User: The target is a Fic family protein from Bacillales.

Target sequence: PPAPFFIKEEMKQLMIWYEQAETKKLHPVTRGAMLHAIFVGIHPFIDGNGRTSRLLLNLELMKAGFPPIVIKVEDRITYYEALDKAHTQKEYDDFINLVAGEVEDSLDLYLSTINKNI

Starting minibinder: QKEKEDEIEAFKLILKLVKKIAKEIIEKLKKSGKSSKKNKRRFRLIQKMLDEAKKNLGKQEDKVEKEYEN

Computed backbone of the complex, before any changes:
């Protein structure tokens, strides 16, 4: 199949995409979610693609001032379905919305910690 | 062999990207001008993430090299 044949080119295109002015204008949650979804869809590693994609997402969130997130166990089916849709249909909205919800949850936890004073 | 070279190249690109984003975060923290415990925690988290990324890259290179030797 041609997919493994194209991994090097797809990775190169990902780096180009990340540096585009249009990409830099995206909302940080959108940009981070797309970075995650595009990388994991390329799947260049034998192992560790999911961990790497979540690292990239969390770095983008931290760059924007958000705390890092964790994909909850109860959201894993939705997580994989959203990524499959992103990969097969180039439709990122479900995954972006999932990430936005996780960011909201992470912010609520962070604010709860601050409200305890110290 | 070519698949292993492609995987190693992907590792290098990802490490480069991780370093770039971490550097941008550090620059933003310095620009804030506030030297606080919050900023110190953020620097520590970034350093931990860089160390983890380097460790994961080394593990993947070792796996590729091991399979290549067989």
């Amino acid at each position: 199949p041609p997919a493994p044949f194209f991994i090097k080119e797809e990775m190169k295109q990902l780096m180009i995409w990340y540096e585009q002015a249009e990409t830099k204008k995206l909302h940080p949650v959108t940009r981070g979610a797309m970075l995650h979804a595009i990388f994991v869809g390329i799947h260049p590693f034998i192992d560790g693609n999911g961990r790497t994609s979540r690292l990239l997402l969390n770095l983008e969130l931290m760059k924007a001032g958000f705390p890092p997130i964790v994909i909850k166990v109860e959201d894993r089916i939705t997580y994989y379905e959203a990524l499959d849709k992103a990969h097969t249909q180039k439709e990122y909205d479900d995954f972006i919305n999932l990430v936005a919800g996780e960011v909201e949850d992470s912010l609520d936890l962070y604010l709860s910690t601050i409200n305890k004073n110290i | 062999q070519k698949e292993k070279e492609d995987e190693i190249e992907a590792f290098k690109l990802i490490l480069k990207l991780v370093k770039k984003i971490a550097k941008e975060i550090i620059e933003k923290l310095k620009k804030s001008g506030k030297s606080s415990k919050k900023n110190k925690r953020r620097f520590r988290l970034i350093q931990k993430m860089l160390d983890e990324a380097k460790k994961n890259l080394g593990k993947q290179e070792d796996k590729v090299e091991k399979e290549y030797e067989n």

Expert: The effects described here come from structure prediction, and real binding may differ.

User: The first step is D6F, in the binder's first helix, where Asp6 grazes target Pro4 and Lys8. What happens?

Expert: Predicted binding is reduced, and the binder has no reliable placement. A bulky, uncharged ring may suit Lys8's neighborhood less than a carboxylate does.

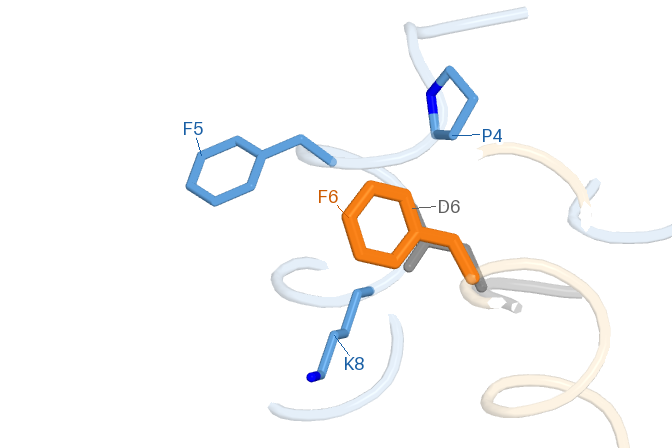
D6F beside target Pro4, Phe5 and Lys8, with the old side chain gray, the new one orange and target residues blue. Each close-up shows one of several predicted models, with close polar atoms joined by dashes; the discussion ignores those that don't recur across predictions.

User: What about Q60N, in the second helix? Gln60 hydrogen-bonds to the backbone of target Asp47.

Expert: Predicted binding is unchanged. The shorter Asn makes no lasting contact, so that bond seems dispensable in this design.

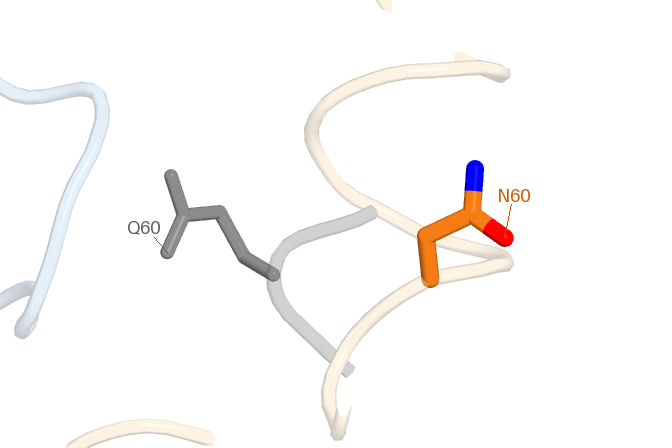
Q60N, with the old binder overlaid on the new pose and no target residue near enough to draw.

User: And E24Q? Glu24, in the first helix, forms a salt bridge with target Lys63.

Expert: There is no real change in predicted binding. Gln hydrogen-bonds to the same lysine, apparently an adequate substitute.

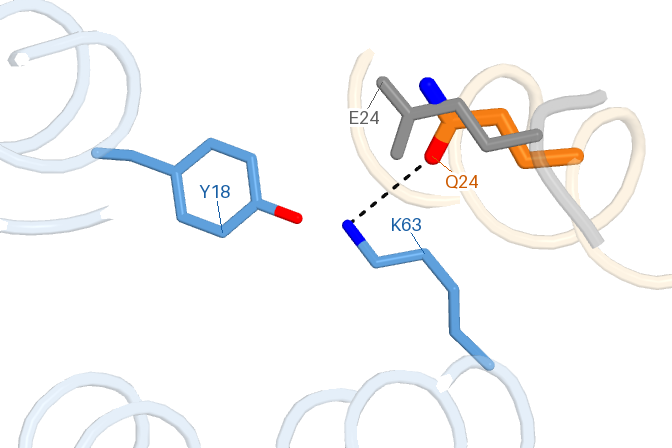
E24Q with target Tyr18 and Lys63.

User: Next is D6M+F11Y+L45N. Asp6 brushes target Pro4 and Lys8, Phe11 meets target Phe45, and Leu45 meets target Met62.

Expert: This variant is predicted to bind worse, with an uncertain pose. Adding polarity at two hydrophobic contacts could be costly, but the edits cannot be separated.

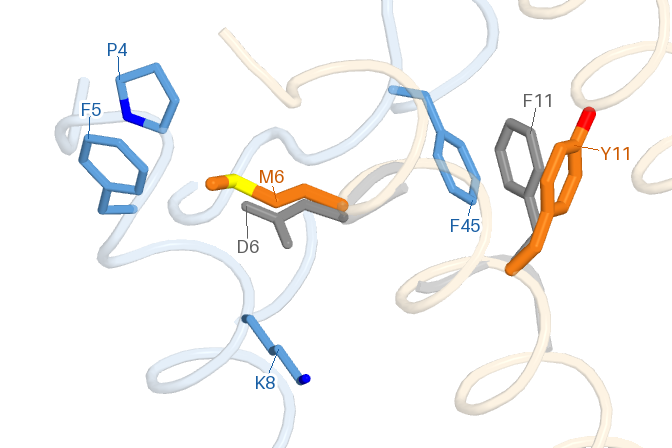
D6M and F11Y with target Pro4, Phe5, Lys8 and Phe45.

User: How does I25V+K28A+K38R fare? Ile25 touches target Leu59, Met62 and Lys63, Lys28 hydrogen-bonds to that lysine's backbone, and Lys38 skims target Tyr110.

Expert: Predicted binding is reduced, and no dependable pose emerges. Trimming two neighboring side chains may loosen this end of the first helix, though no edit is isolated.

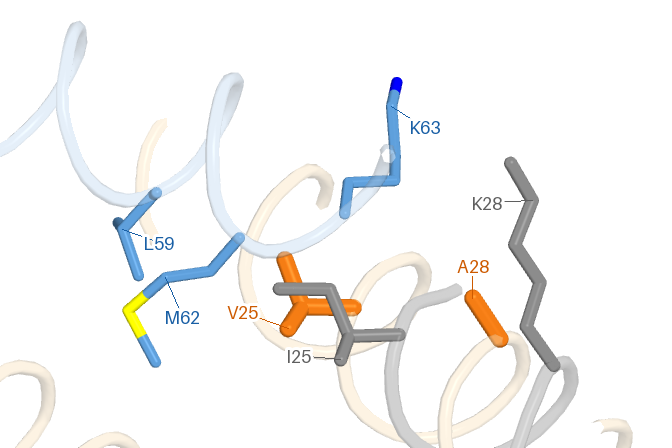
I25V and K28A with target Leu59, Met62 and Lys63.

User: Consider E7N+L13K+E67L. Glu7 touches target Phe45 and Ile46, hydrogen-bonding to the latter's backbone. Leu13 meets target Met11 and Met15, and Glu67 grazes target Ile46.

Expert: The binder is predicted to bind worse, and its position is unclear. A charge against two methionines is one possible cause among the three edits.

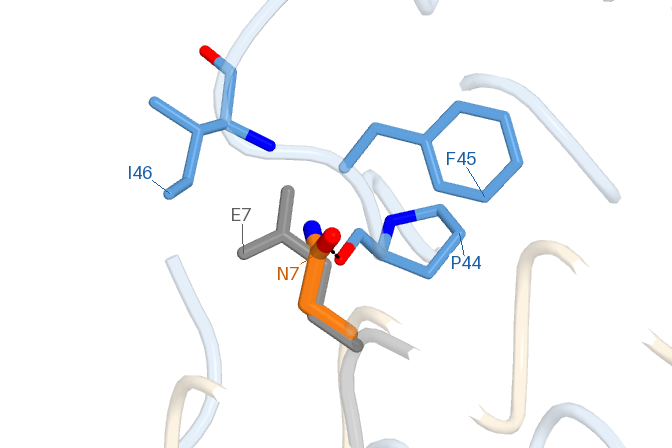
E7N with target Pro44, Phe45 and Ile46.

User: What of E7P+E24K+Q60M? The old residues bond to the target's Ile46 backbone, Lys63 side chain and Asp47 backbone, respectively.

Expert: Predicted binding is sharply reduced, leaving no trustworthy pose. Proline can disrupt a helix, Lys could repel target Lys63, and Met lacks Gln's amide; any might contribute.

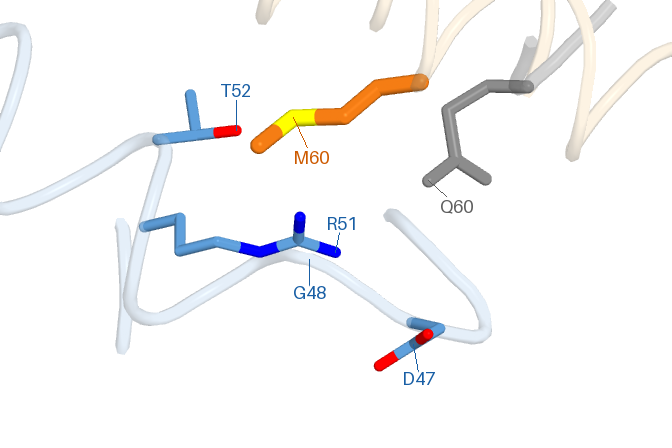
Q60M with target Asp47, Gly48, Arg51 and Thr52.

User: Now E3N+I14T+I25T, all in the first helix. Glu3 has no lasting contact, Ile14 meets target Met11, Phe39 and Phe45, and Ile25 meets target Leu59, Met62 and Lys63.

Expert: Predicted binding is improved, and this becomes the incumbent. Asn3 reaches Pro4, Thr14 keeps both phenylalanines, and Thr25 keeps its neighbors while hydrogen-bonding to Leu59's backbone. Binder Asp6 gains a salt bridge with target Lys8, while binder Glu7 leaves target Phe45 and Ile46. The helix may sit better, but no single edit earns the credit.

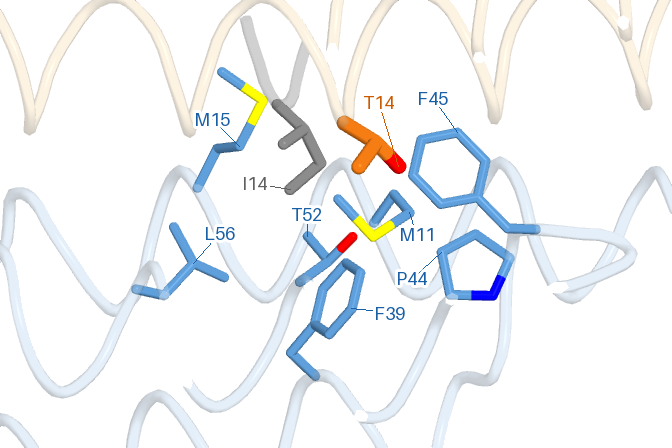
I14T with target Met11, Phe39, Phe45 and nearby residues.

User: What does T25D do to the new incumbent? Thr25 bonds to target Leu59's backbone and touches Met62 and Lys63.

Expert: Predicted binding is greatly reduced, and the pose becomes unreliable. Asp normally cannot donate that hydrogen bond, and it probably buries a charge beside hydrophobic residues.

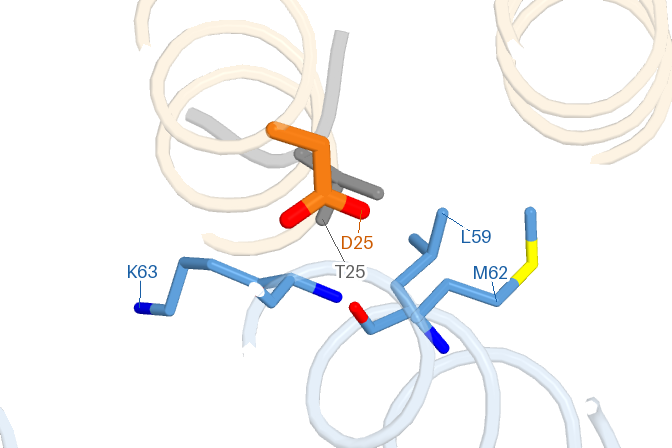
T25D with target Leu59, Met62 and Lys63.

User: And K28Q, where Lys28 rests against target Lys63?

Expert: Predicted binding stays level. Gln keeps the contact, suggesting the charge matters little.

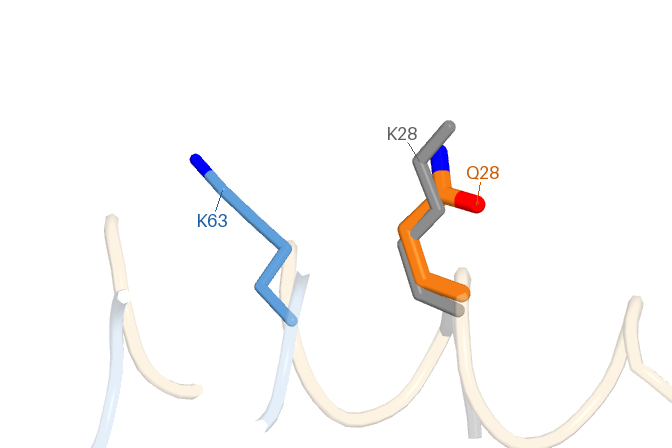
K28Q with target Lys63.

User: How about E7L? In the incumbent, Glu7 lies against target Pro4.

Expert: Predicted binding is greatly improved, so Leu7 joins the incumbent. It also touches Pro4, whose nonpolar ring probably suits leucine better; leucine favors helices too. Contacts shift elsewhere, with binder Leu17 gaining target Met15 and Tyr18 and binder Leu13 losing Met15, so the benefit may not be purely local.

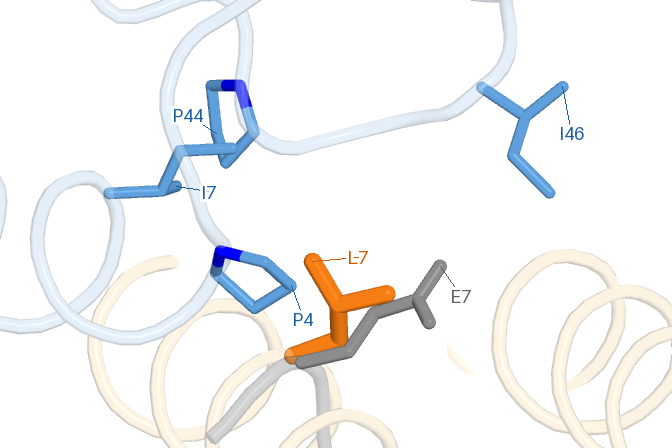
E7L with target Pro4, Ile7, Pro44 and Ile46.

User: Next comes N3Q+I21V+I46L. Asn3 touches target Pro4, Ile21 target Tyr18 and Leu59, and binder Ile46 target Leu59 and Met62.

Expert: This one is predicted to bind much worse. Gln3 keeps Pro4 and Val21 adds Leu56 and Glu60, but Leu46 loses Met62. Binder Val18, Leu45 and Met49 also lose hydrophobic contacts, and binder Glu24 nears the like-charged target Glu60. Together, the edits seem to disturb the central packing.

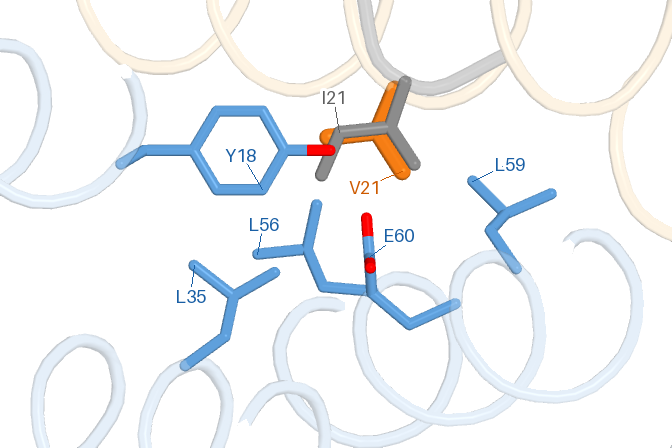
I21V with target Tyr18, Leu35, Leu56, Leu59 and Glu60.

User: What about K38M? Lys38, in the second helix, has no consistent partner.

Expert: The swap leaves predicted binding unchanged. Met only brushes target Tyr110, probably too peripheral to matter.

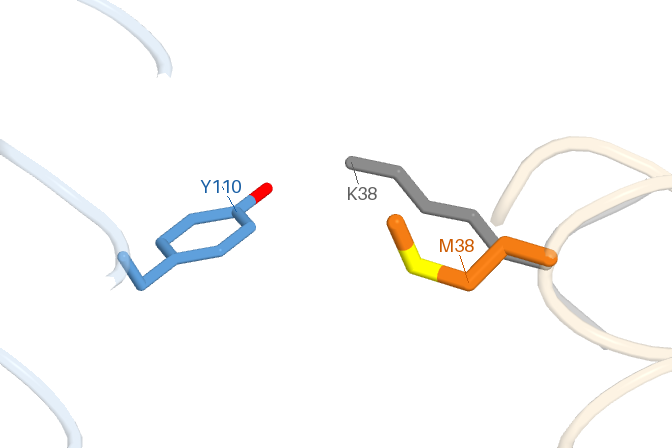
K38M with target Tyr110.

User: And K20R? Lys20 touches target Tyr18 and forms a salt bridge with Glu19.

Expert: Predicted binding holds steady. Arg loses Tyr18 but keeps the bridge, so either positive side chain appears to serve.

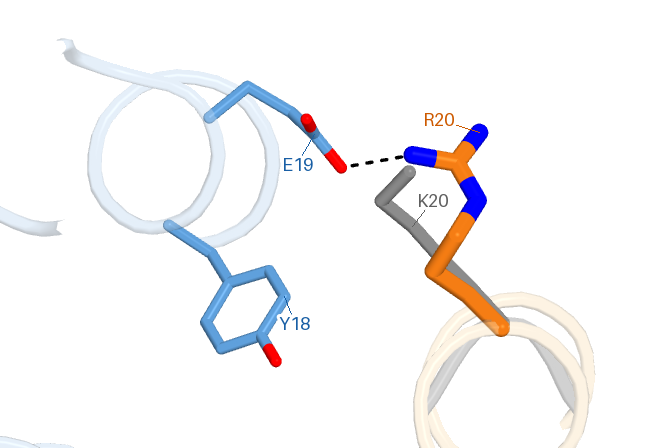
K20R with target Tyr18 and Glu19.

User: Does I46V matter? Binder Ile46 sits against target Leu59 and Met62.

Expert: Predicted binding is essentially unchanged. Val retains both contacts, so a smaller side chain with the same branching seems sufficient.

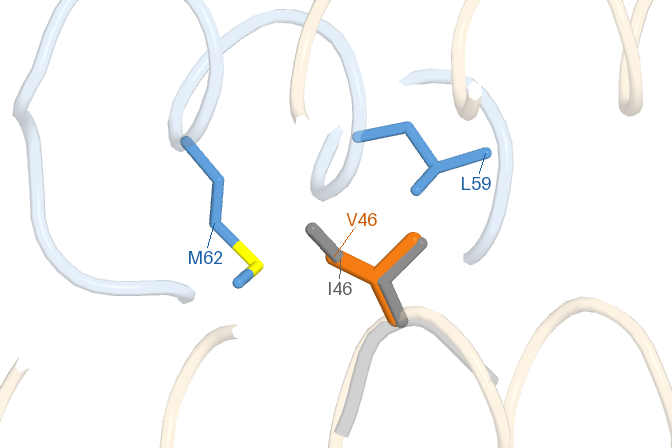
I46V with target Leu59 and Met62.

User: What happens with E24W? Glu24 now hydrogen-bonds to target Tyr18 and pairs with Lys63, though it lies near the like-charged Glu19.

Expert: Predicted binding is reduced. Trp leans on target Tyr18, Lys24 and Lys63 but makes neither polar bond. Since Gln was tolerated earlier, lost hydrogen bonding or added bulk is a likelier cause than lost charge.

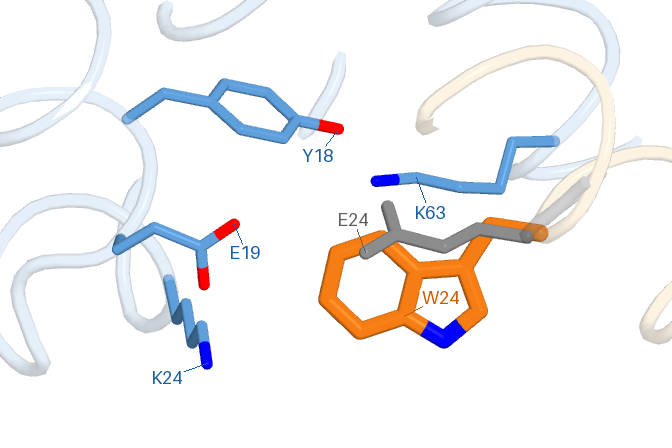
E24W with target Tyr18, Glu19, Lys24 and Lys63.

User: And L45F, where the second helix's Leu45 meets target Met62?

Expert: The result is predicted to bind far worse. Phe still touches Met62, so the contacts don't explain the drop; the rigid ring may fit poorly.

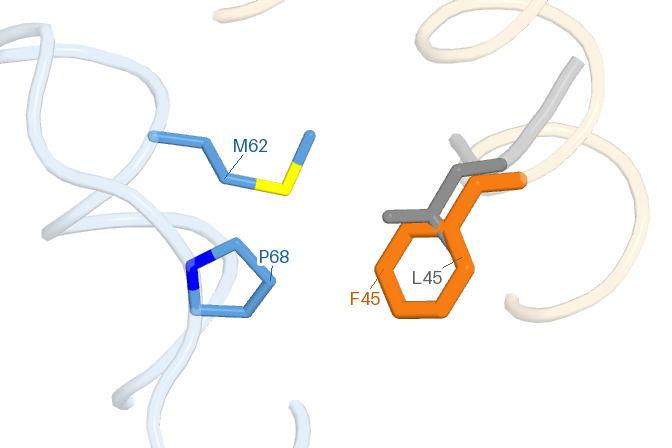
L45F with target Met62 and Pro68.

User: How does Q60N do on the current incumbent? Gln60 now touches target Phe45 and hydrogen-bonds to the backbones of target Ile46 and Asp47, and to Asp47's side chain.

Expert: This time predicted binding is improved, and Asn60 is carried forward. It keeps Phe45 and both backbone bonds, losing the side-chain bond, while binder Val64 gains target Ile46. With this loop already engaged, the shorter amide may draw it closer, which could explain why the same edit made no difference earlier.

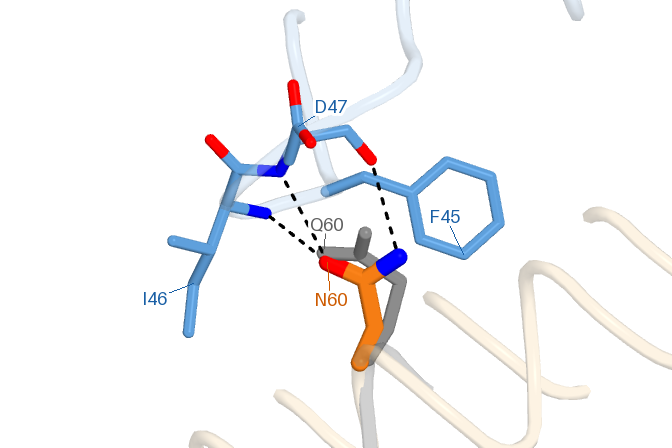
Q60N with target Phe45, Ile46 and Asp47.

User: What about V18I+E27D+K37P? Val18 touches target Leu55 and Leu56, while Glu27 and Lys37 have no regular partners.

Expert: Predicted binding is unchanged, so the incumbent stays. Ile18 meets the same leucines and the other two remain off the interface, which probably explains the tolerance.

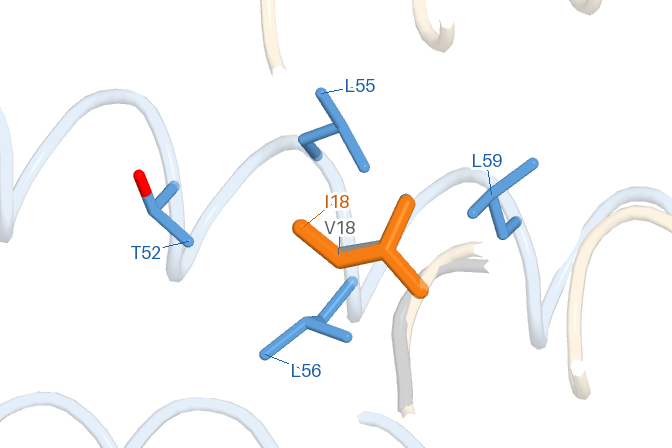
V18I with target Thr52, Leu55, Leu56 and Leu59.

User: Which design is best overall?

Expert: The incumbent carrying E3N+E7L+I14T+I25T+Q60N. It is predicted to bind far better than the start, with a confidently modelled interface.

Final sequence: QKNKEDLIEAFKLTLKLVKKIAKETIEKLKKSGKSSKKNKRRFRLIQKMLDEAKKNLGKNEDKVEKEYEN

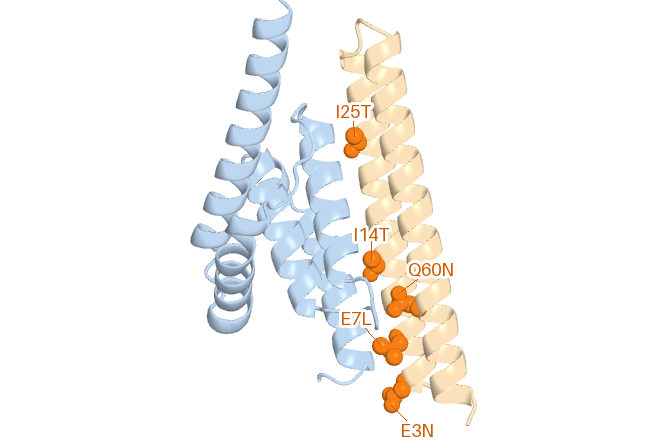
The final complex, with the target pale blue, the binder pale orange and side chains that differ from the start as orange spheres.

User: What does this target want from a binder?

Expert: The predictions favor a hydrophobic center. Binder Phe11 and Thr14 cover target Phe45, and Leu13 covers Met11 and Met15. Binder Leu17, Val18, Ile21, Leu45, Ile46 and Met49 cover the surface formed by target Tyr18, Leu55, Leu56, Leu59 and Met62. Binder position 7 favors leucine beside target Pro4, and position 46 accepts Ile or Val.

Around that center, they favor well-placed polar groups on the binder: Asp6 by target Lys8, Lys or Arg at 20 by Glu19, Glu or Gln at 24 by Lys63, and Asn60 against the backbone of target Ile46 and Asp47. Thr25 bonds to target Leu59's backbone, although it, Asn3 and Thr14 are supported only as a group.

They argue against aromatic rings at binder positions 6, 24 and 45, and against a negative charge at 25.